Scientist: The target is a bacterial DUF3144 domain-containing protein: MSKNIDMDTLYKTADKFIDLANILAQEDKSGTVGSAFRFAAARYSAFELSLSNRDLAKEKEELKEELLKDYALMLDENLDVYIRHLREKAQQEKSQSKLKVFS

The starting nanobody, numbered sequentially, is: QVQLQESGGGLVQAGDSLRLSCAASGRTSSIYLMGWFRQAPGKEREFVAGINLSGDSTHYADFVKGRFTISRDNVKNTVYLQMNSLKPEDTAVYYCAAILLPGYYSRPEDYDYWGQGTQVTVSS

This is the structural model for those sequences.
């Protein structure tokens, strides 16, 4: 039976990974940290599947499609969050630039 | 919209301790990280400490060297900076700041909201 995921726990756990990525990115802004993060997700997914009763060799393409679909949904949601954030930040800057400068 | 209010600054002697507070109000449930910066006269704002409000991770600038501790009170939406063993070179305006979404945290341009600042003066 599939396990129900608590969204608060998921977000807090994801933030721990992101915190580590940002620590590493303090010293390396080449893009390697982001690429490594995505590679680690792929490797850990393969490891978790290796513990299942699925036949990885026979089912490889089906398993890829399932994981890519799930990731696409997560990416879409997070892109929408950042799109809204950037829109709000731009509106905030317009409002502040309309105000006269104070002493 | 998030508003940040610092308090707890003042004049102290070298070696003393001081605790700064930052109260957050407004849409505080959307805050990912709260941090402290400081700015001495003629210098750039520099990162002091930060705390991730979701995972309780803490981050410190190298110059802190265990003298400062960042903490929070989830009930009051308040973040604290405990400053021990204060030195004259710690004299600065201390600013509270907040980031709404996970990201970089060490530069002023990484932050979305700022408080007005509170003066800390450490005399020899």
């Amino acid at each position: 039976m599939s396990k129900n995921i608590d969204m608060d726990t998921l977000y807090k756990t994801a933030d721990k990974f992101i915190d580590l990525a940002n620590i590493l990115a303090q010293e390396d802004k080449s893009g390697t940290v982001g690429s490594a993060f995505r590679f680690a997700a792929a490797r850990y997914s393969a490891f978790e599947l290796s513990l299942s009763n699925r036949d990885l060799a026979k089912e490889k393409e089906e398993l890829k499609e399932e994981l890519l679909k799930d990731y696409a949904l997560m990416l879409d949601e997070n892109l929408d969050v950042y799109i809204r954030h950037l829109r709000e930040k731009a509106q905030q800057e317009k409002s502040q630039s309309k105000l006269k400068v104070f002493s | 919209q998030v508003q940040l209010q610092e308090s707890g600054g003042g004049l102290v002697q070298a070696g003393d301790s001081l605790r700064l507070s930052c109260a957050a109000s407004g849409r505080t449930s959307s805050i990912y990280l709260m941090g402290w910066f400081r700015q001495a006269p003629g210098k750039e704002r520099e990162f002091v400490a930060g705390i991730n409000l979701s995972g309780d991770s803490t981050h410190y600038a190298d110059f802190v060297k265990g003298r400062f501790t960042i903490s929070r009170d989830n009930v009051k939406n308040t973040v604290y900076l405990q400053m021990n063993s204060l030195k004259p070179e710690d004299t600065a305006v201390y600013y509270c700041a907040a980031i709404l979404l996970p990201g970089y945290y060490s530069r002023p341009e990484d932050y979305d909201y700022w408080g007005q600042g509170t003066q800390v003066t450490v005399s020899s």

Colleague: Every structure and binding effect here is computed, not measured.

Scientist: In the first round, does the G103R variant retain less affinity than the starting design, our parent?

Colleague: Yes, it is predicted to retain less. G103, in the binder's CDR3 loop, hydrogen-bonds through its backbone to the target's N22. The arginine variant has no reliable modelled pose, so the cause is uncertain, though a positive charge may sit poorly near the target's K89.

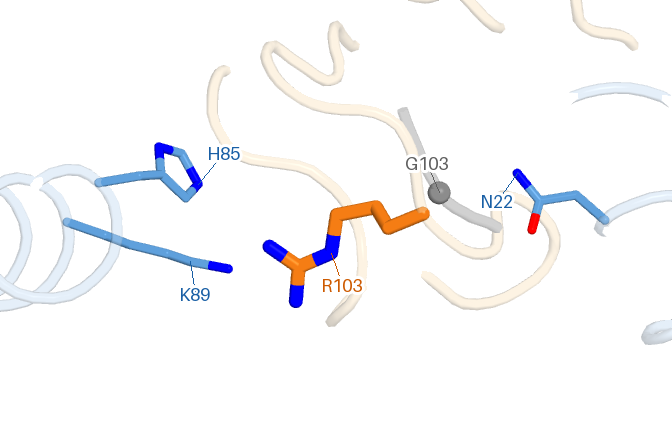
G103R near target N22, H85 and K89, with the old side chain gray, the new one orange and target residues blue. Throughout, dashed lines are the polar contacts of just the one model drawn; the description keeps to bonds found in a majority of the models.

Scientist: Are Y105L and Y113F together likely to hurt the interaction?

Colleague: Yes, they likely hurt it. In CDR3, Y105 rests against the target's N22 and Q26, while Y113 only grazes its Q92. Losing the broad ring at 105 could matter, but the variant's placement is uncertain and neither replacement is isolated.

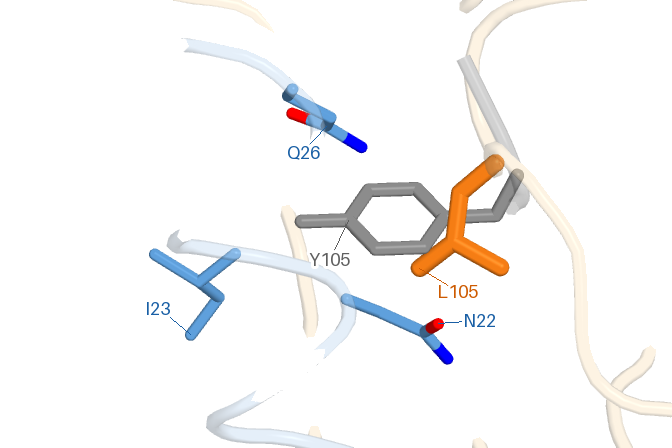
Y105L with target N22, I23 and Q26.

Scientist: Should I expect L101H to leave binding intact, or change it?

Colleague: Expect a change for the worse. L101 in CDR3 nestles against the target's V81, Y82 and H85. No dependable pose emerges with histidine, whose polar ring probably suits that largely hydrophobic patch less well.

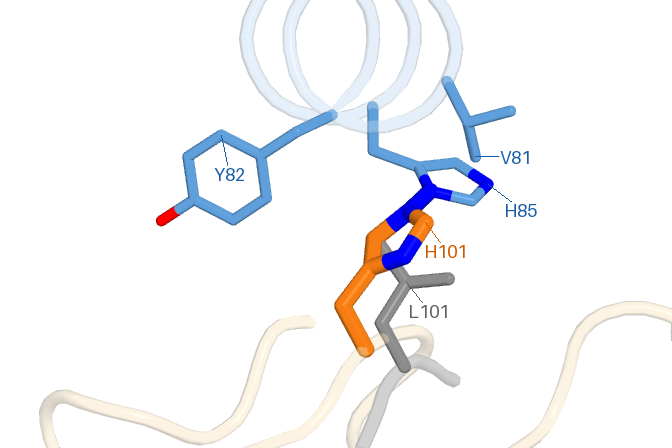
L101H with target V81, Y82 and H85.

Scientist: Does pairing Y32L with H59Y make the binder stick better?

Colleague: No, predicted binding is worse. Y32 in CDR1 lies against the target's D15, and H59 in CDR2 against its I23. One side chain shrinks and the other grows, but without a trustworthy structure I can't assign blame. The parent stays.

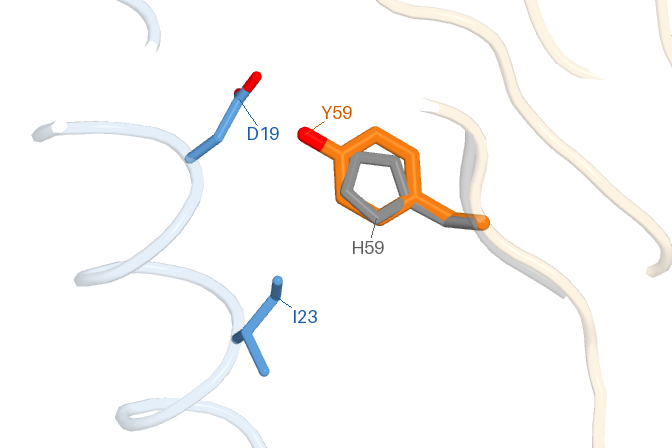
H59Y near target D19 and I23, with the variant laid onto the earlier design's pose.

Scientist: Does the G55L variant outperform the parent?

Colleague: Yes, it is predicted to, and it becomes the parent. G55 in CDR2 makes no consistent contact, whereas leucine lies across the target's D15, K16 and D19. Charged residues have nonpolar carbons too, and covering them plausibly explains the gain, even though the binder's Y32 loses its packing against D15.

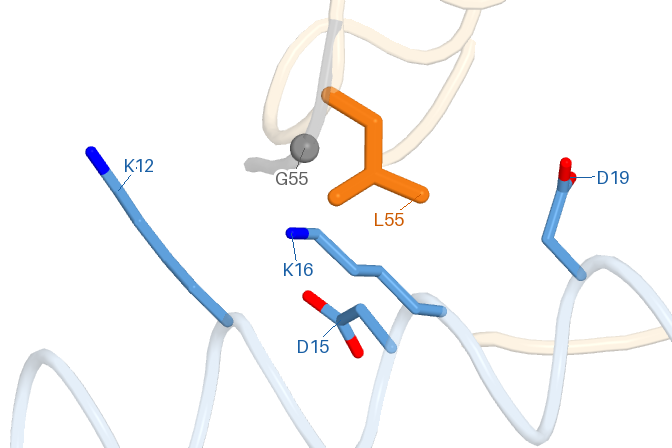
G55L with target K12, D15, K16 and D19.

Scientist: Does Y32F retain less affinity than this new parent?

Colleague: Yes, far less in the prediction. Y32 now only brushes the target's D15 and I18, and phenylalanine removes just its hydroxyl, yet the variant can't be placed reliably. Such light contacts don't explain so large a loss.

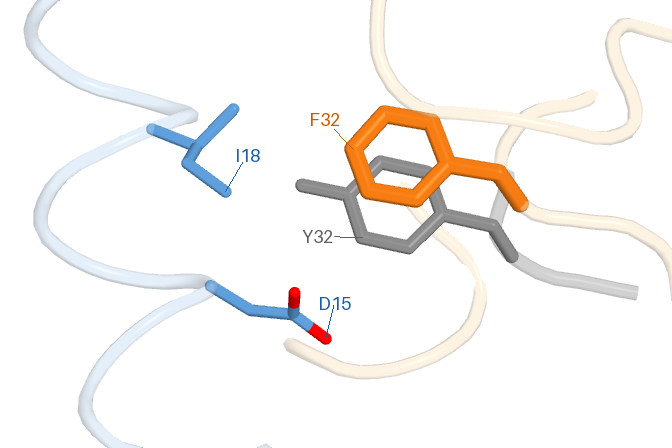
Y32F with target D15 and I18.

Scientist: Is P102A likely to hurt the interaction?

Colleague: Yes, it likely hurts badly. P102 in CDR3 sits against the target's I18, and its backbone hydrogen-bonds to the target's Y82. Alanine gives no convincing pose. My inference is that proline's rigid ring holds the loop in shape for that bond.

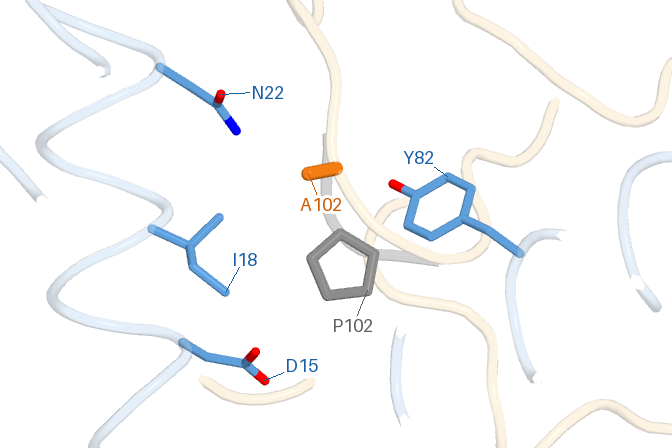
P102A with target D15, I18, N22 and Y82.

Scientist: Would Y104F leave binding intact, or change it?

Colleague: It changes the computed binding for the worse. Either ring at this CDR3 position leans on the target's A25, so the contacts don't reveal why the hydroxyl matters.

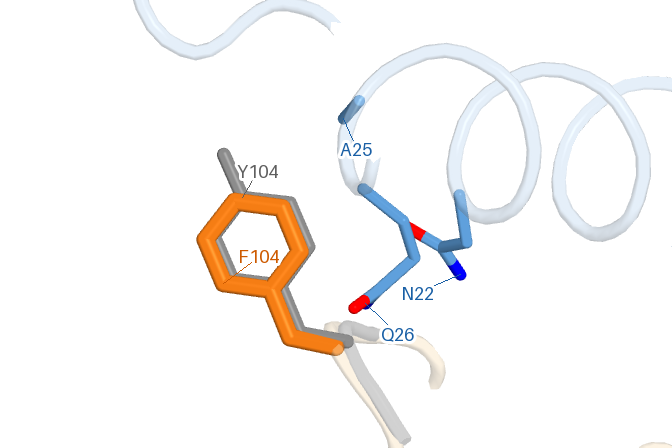
Y104F with target N22, A25 and Q26.

Scientist: Does S54Y make the binder stick better?

Colleague: No, modelled binding is worse. S54 in CDR2 hydrogen-bonds to the target's D15. The tyrosine variant's position is unresolved, but a rigid ring may carry its hydroxyl too far out to keep that bond.

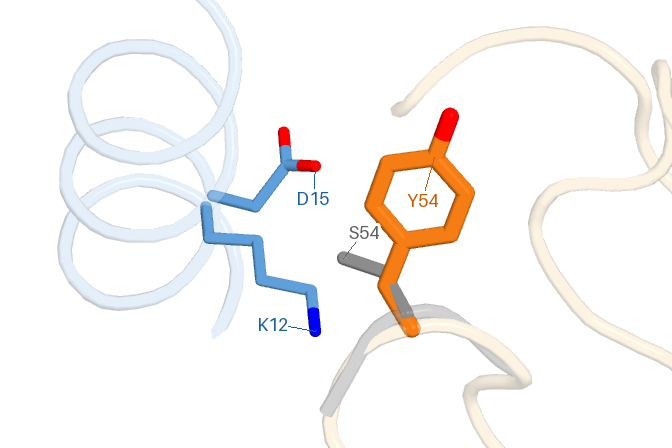
S54Y with target K12 and D15.

Scientist: Does Y32D outperform the parent?

Colleague: No, it is predicted to underperform by a wide margin, with no credible pose. Aspartate replaces the ring skimming the target's D15 and I18, and might repel D15. But neutral phenylalanine also fares badly, so I suspect tyrosine itself matters, perhaps by supporting the binder's loops.

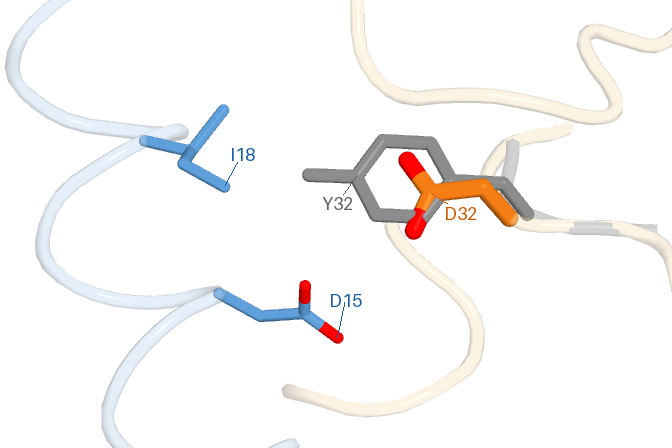
Y32D with target D15 and I18.

Scientist: Does combining S54Y and P102F retain less affinity?

Colleague: Yes, much less is predicted, and the arrangement is uncertain. This puts at risk both serine's bond to the target's D15 and proline's hold on its I18 and Y82. S54Y alone costs less, suggesting that P102F adds to the damage.

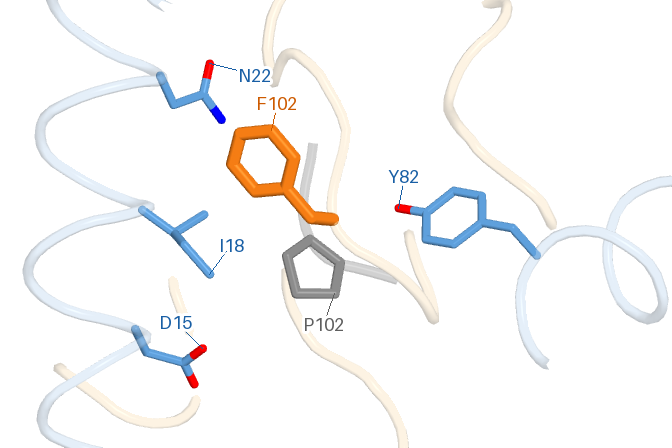
P102F with target D15, I18, N22 and Y82.

Scientist: Are S57N and P102W likely to hurt the interaction?

Colleague: Yes, likely severely. S57 in CDR2 hydrogen-bonds to the target's D19, and P102 meets its I18 and Y82. The new contacts can't be modelled dependably, nor the two effects separated. Still, every variant lacking that proline fares far worse, whether its substitute is small or large.

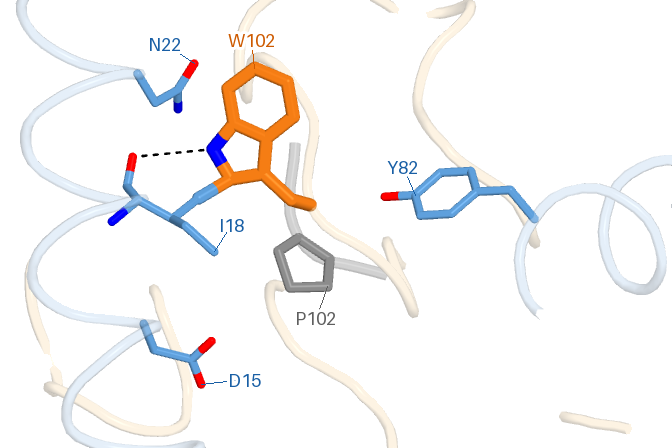
P102W with target D15, I18, N22 and Y82.

Scientist: Should I expect S54R with G103Y to leave binding intact, or change it?

Colleague: Expect a change for the better, and both carry into the new parent. R54 turns serine's hydrogen bond with the target's D15 into a salt bridge. Y103 keeps the backbone bond to the target's N22 and adds a ring against its Y82 and H85. Both look helpful, though neither is tried alone. Since tyrosine fits at 103, size alone probably doesn't explain the earlier G103R loss.

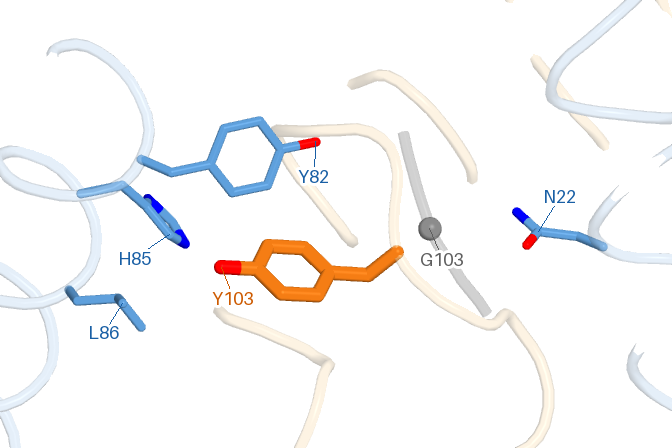
G103Y with target N22, Y82, H85 and L86.

Scientist: Does L100V make the binder stick better?

Colleague: No, predicted binding stays roughly where it is. L100 in CDR3 presses on the target's H85, which the shorter valine hardly reaches, so that contact seems to contribute little. The parent keeps leucine.

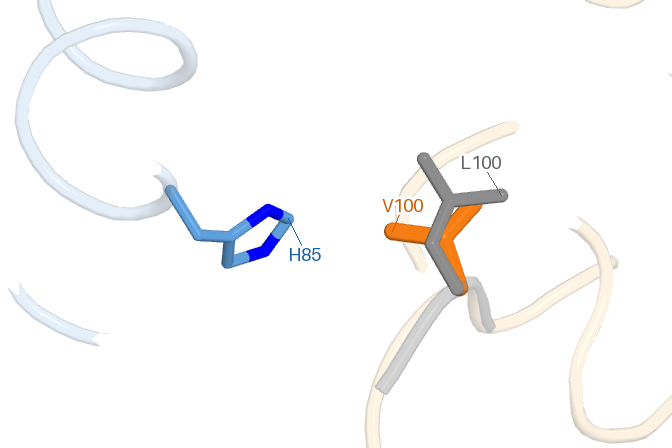
L100V with target H85.

Scientist: Does the S106D variant outperform the parent?

Colleague: Yes, it does in the prediction, and becomes the parent. S106 in CDR3 hydrogen-bonds to the target's Q26. Aspartate instead rests against Q26 and forms a salt bridge with the target's K29. Elsewhere in the binder, Y105 and the backbone of framework Y60 gain hydrogen bonds to Q26, and R107 settles against K29. The charge pair probably helps seat this whole edge.

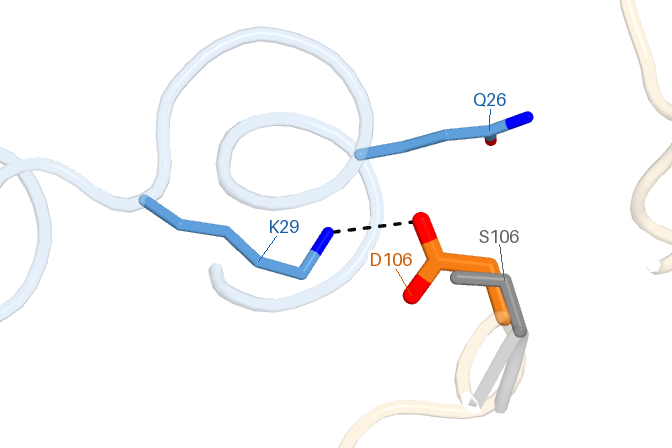
S106D with target Q26 and K29.

Scientist: On this parent, does Y104F retain less affinity?

Colleague: Yes, predicted affinity falls again, so tyrosine stays. Both rings touch the target's A25 and K29, leaving the loss unexplained by contacts, but the preference for the hydroxyl holds in both parents.

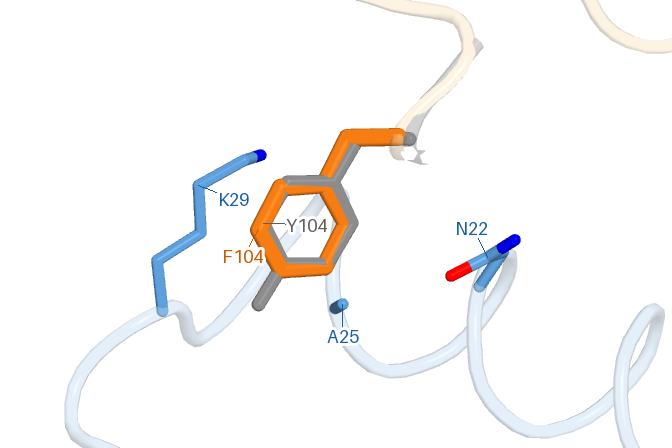
Y104F with target N22, A25 and K29.

Scientist: Which design comes out best overall?

Colleague: The one carrying S54R, G55L, G103Y and S106D: QVQLQESGGGLVQAGDSLRLSCAASGRTSSIYLMGWFRQAPGKEREFVAGINLRLDSTHYADFVKGRFTISRDNVKNTVYLQMNSLKPEDTAVYYCAAILLPYYYDRPEDYDYWGQGTQVTVSS

It is predicted to bind far better than the start, with moderate confidence in the modelled interface.

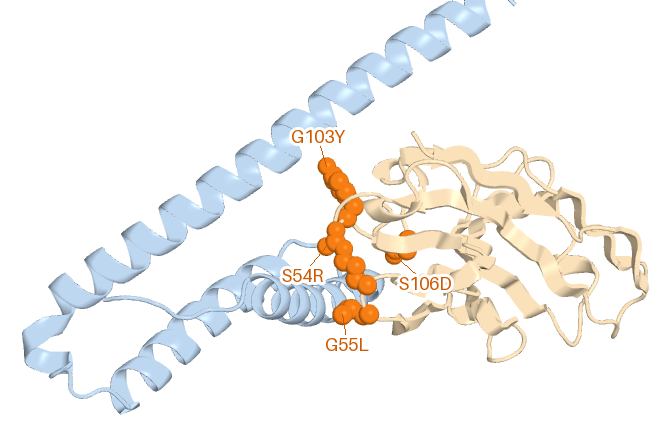
The whole final complex, with the target pale blue, the binder pale orange and side chains that differ from the start as orange spheres.

Scientist: So what does this target want from a binder?

Colleague: The predictions favor CDR2 and CDR3 covering a mostly helical surface, with charges matched locally. In CDR2, positive R54 pairs with the target's D15, nonpolar L55 covers its D15, K16 and D19, and polar N52, S57 and H59 hydrogen-bond to D19.

In CDR3, they favor hydrophobic L101 and aromatic Y103 against the target's patch around Y82 and H85, with proline at 102 between them. Tyrosines at 104 and 105 cover the target's stretch from N22 to K29, while acidic D106 and D112 pair with its K29 and K89. Position 100 accepts leucine or valine.

They disfavor replacing P102, histidine at 101, arginine at 103 and tyrosine at 54. They also argue against stripping the hydroxyl from the binder's Y32 or Y104, however dispensable it looks from the contacts.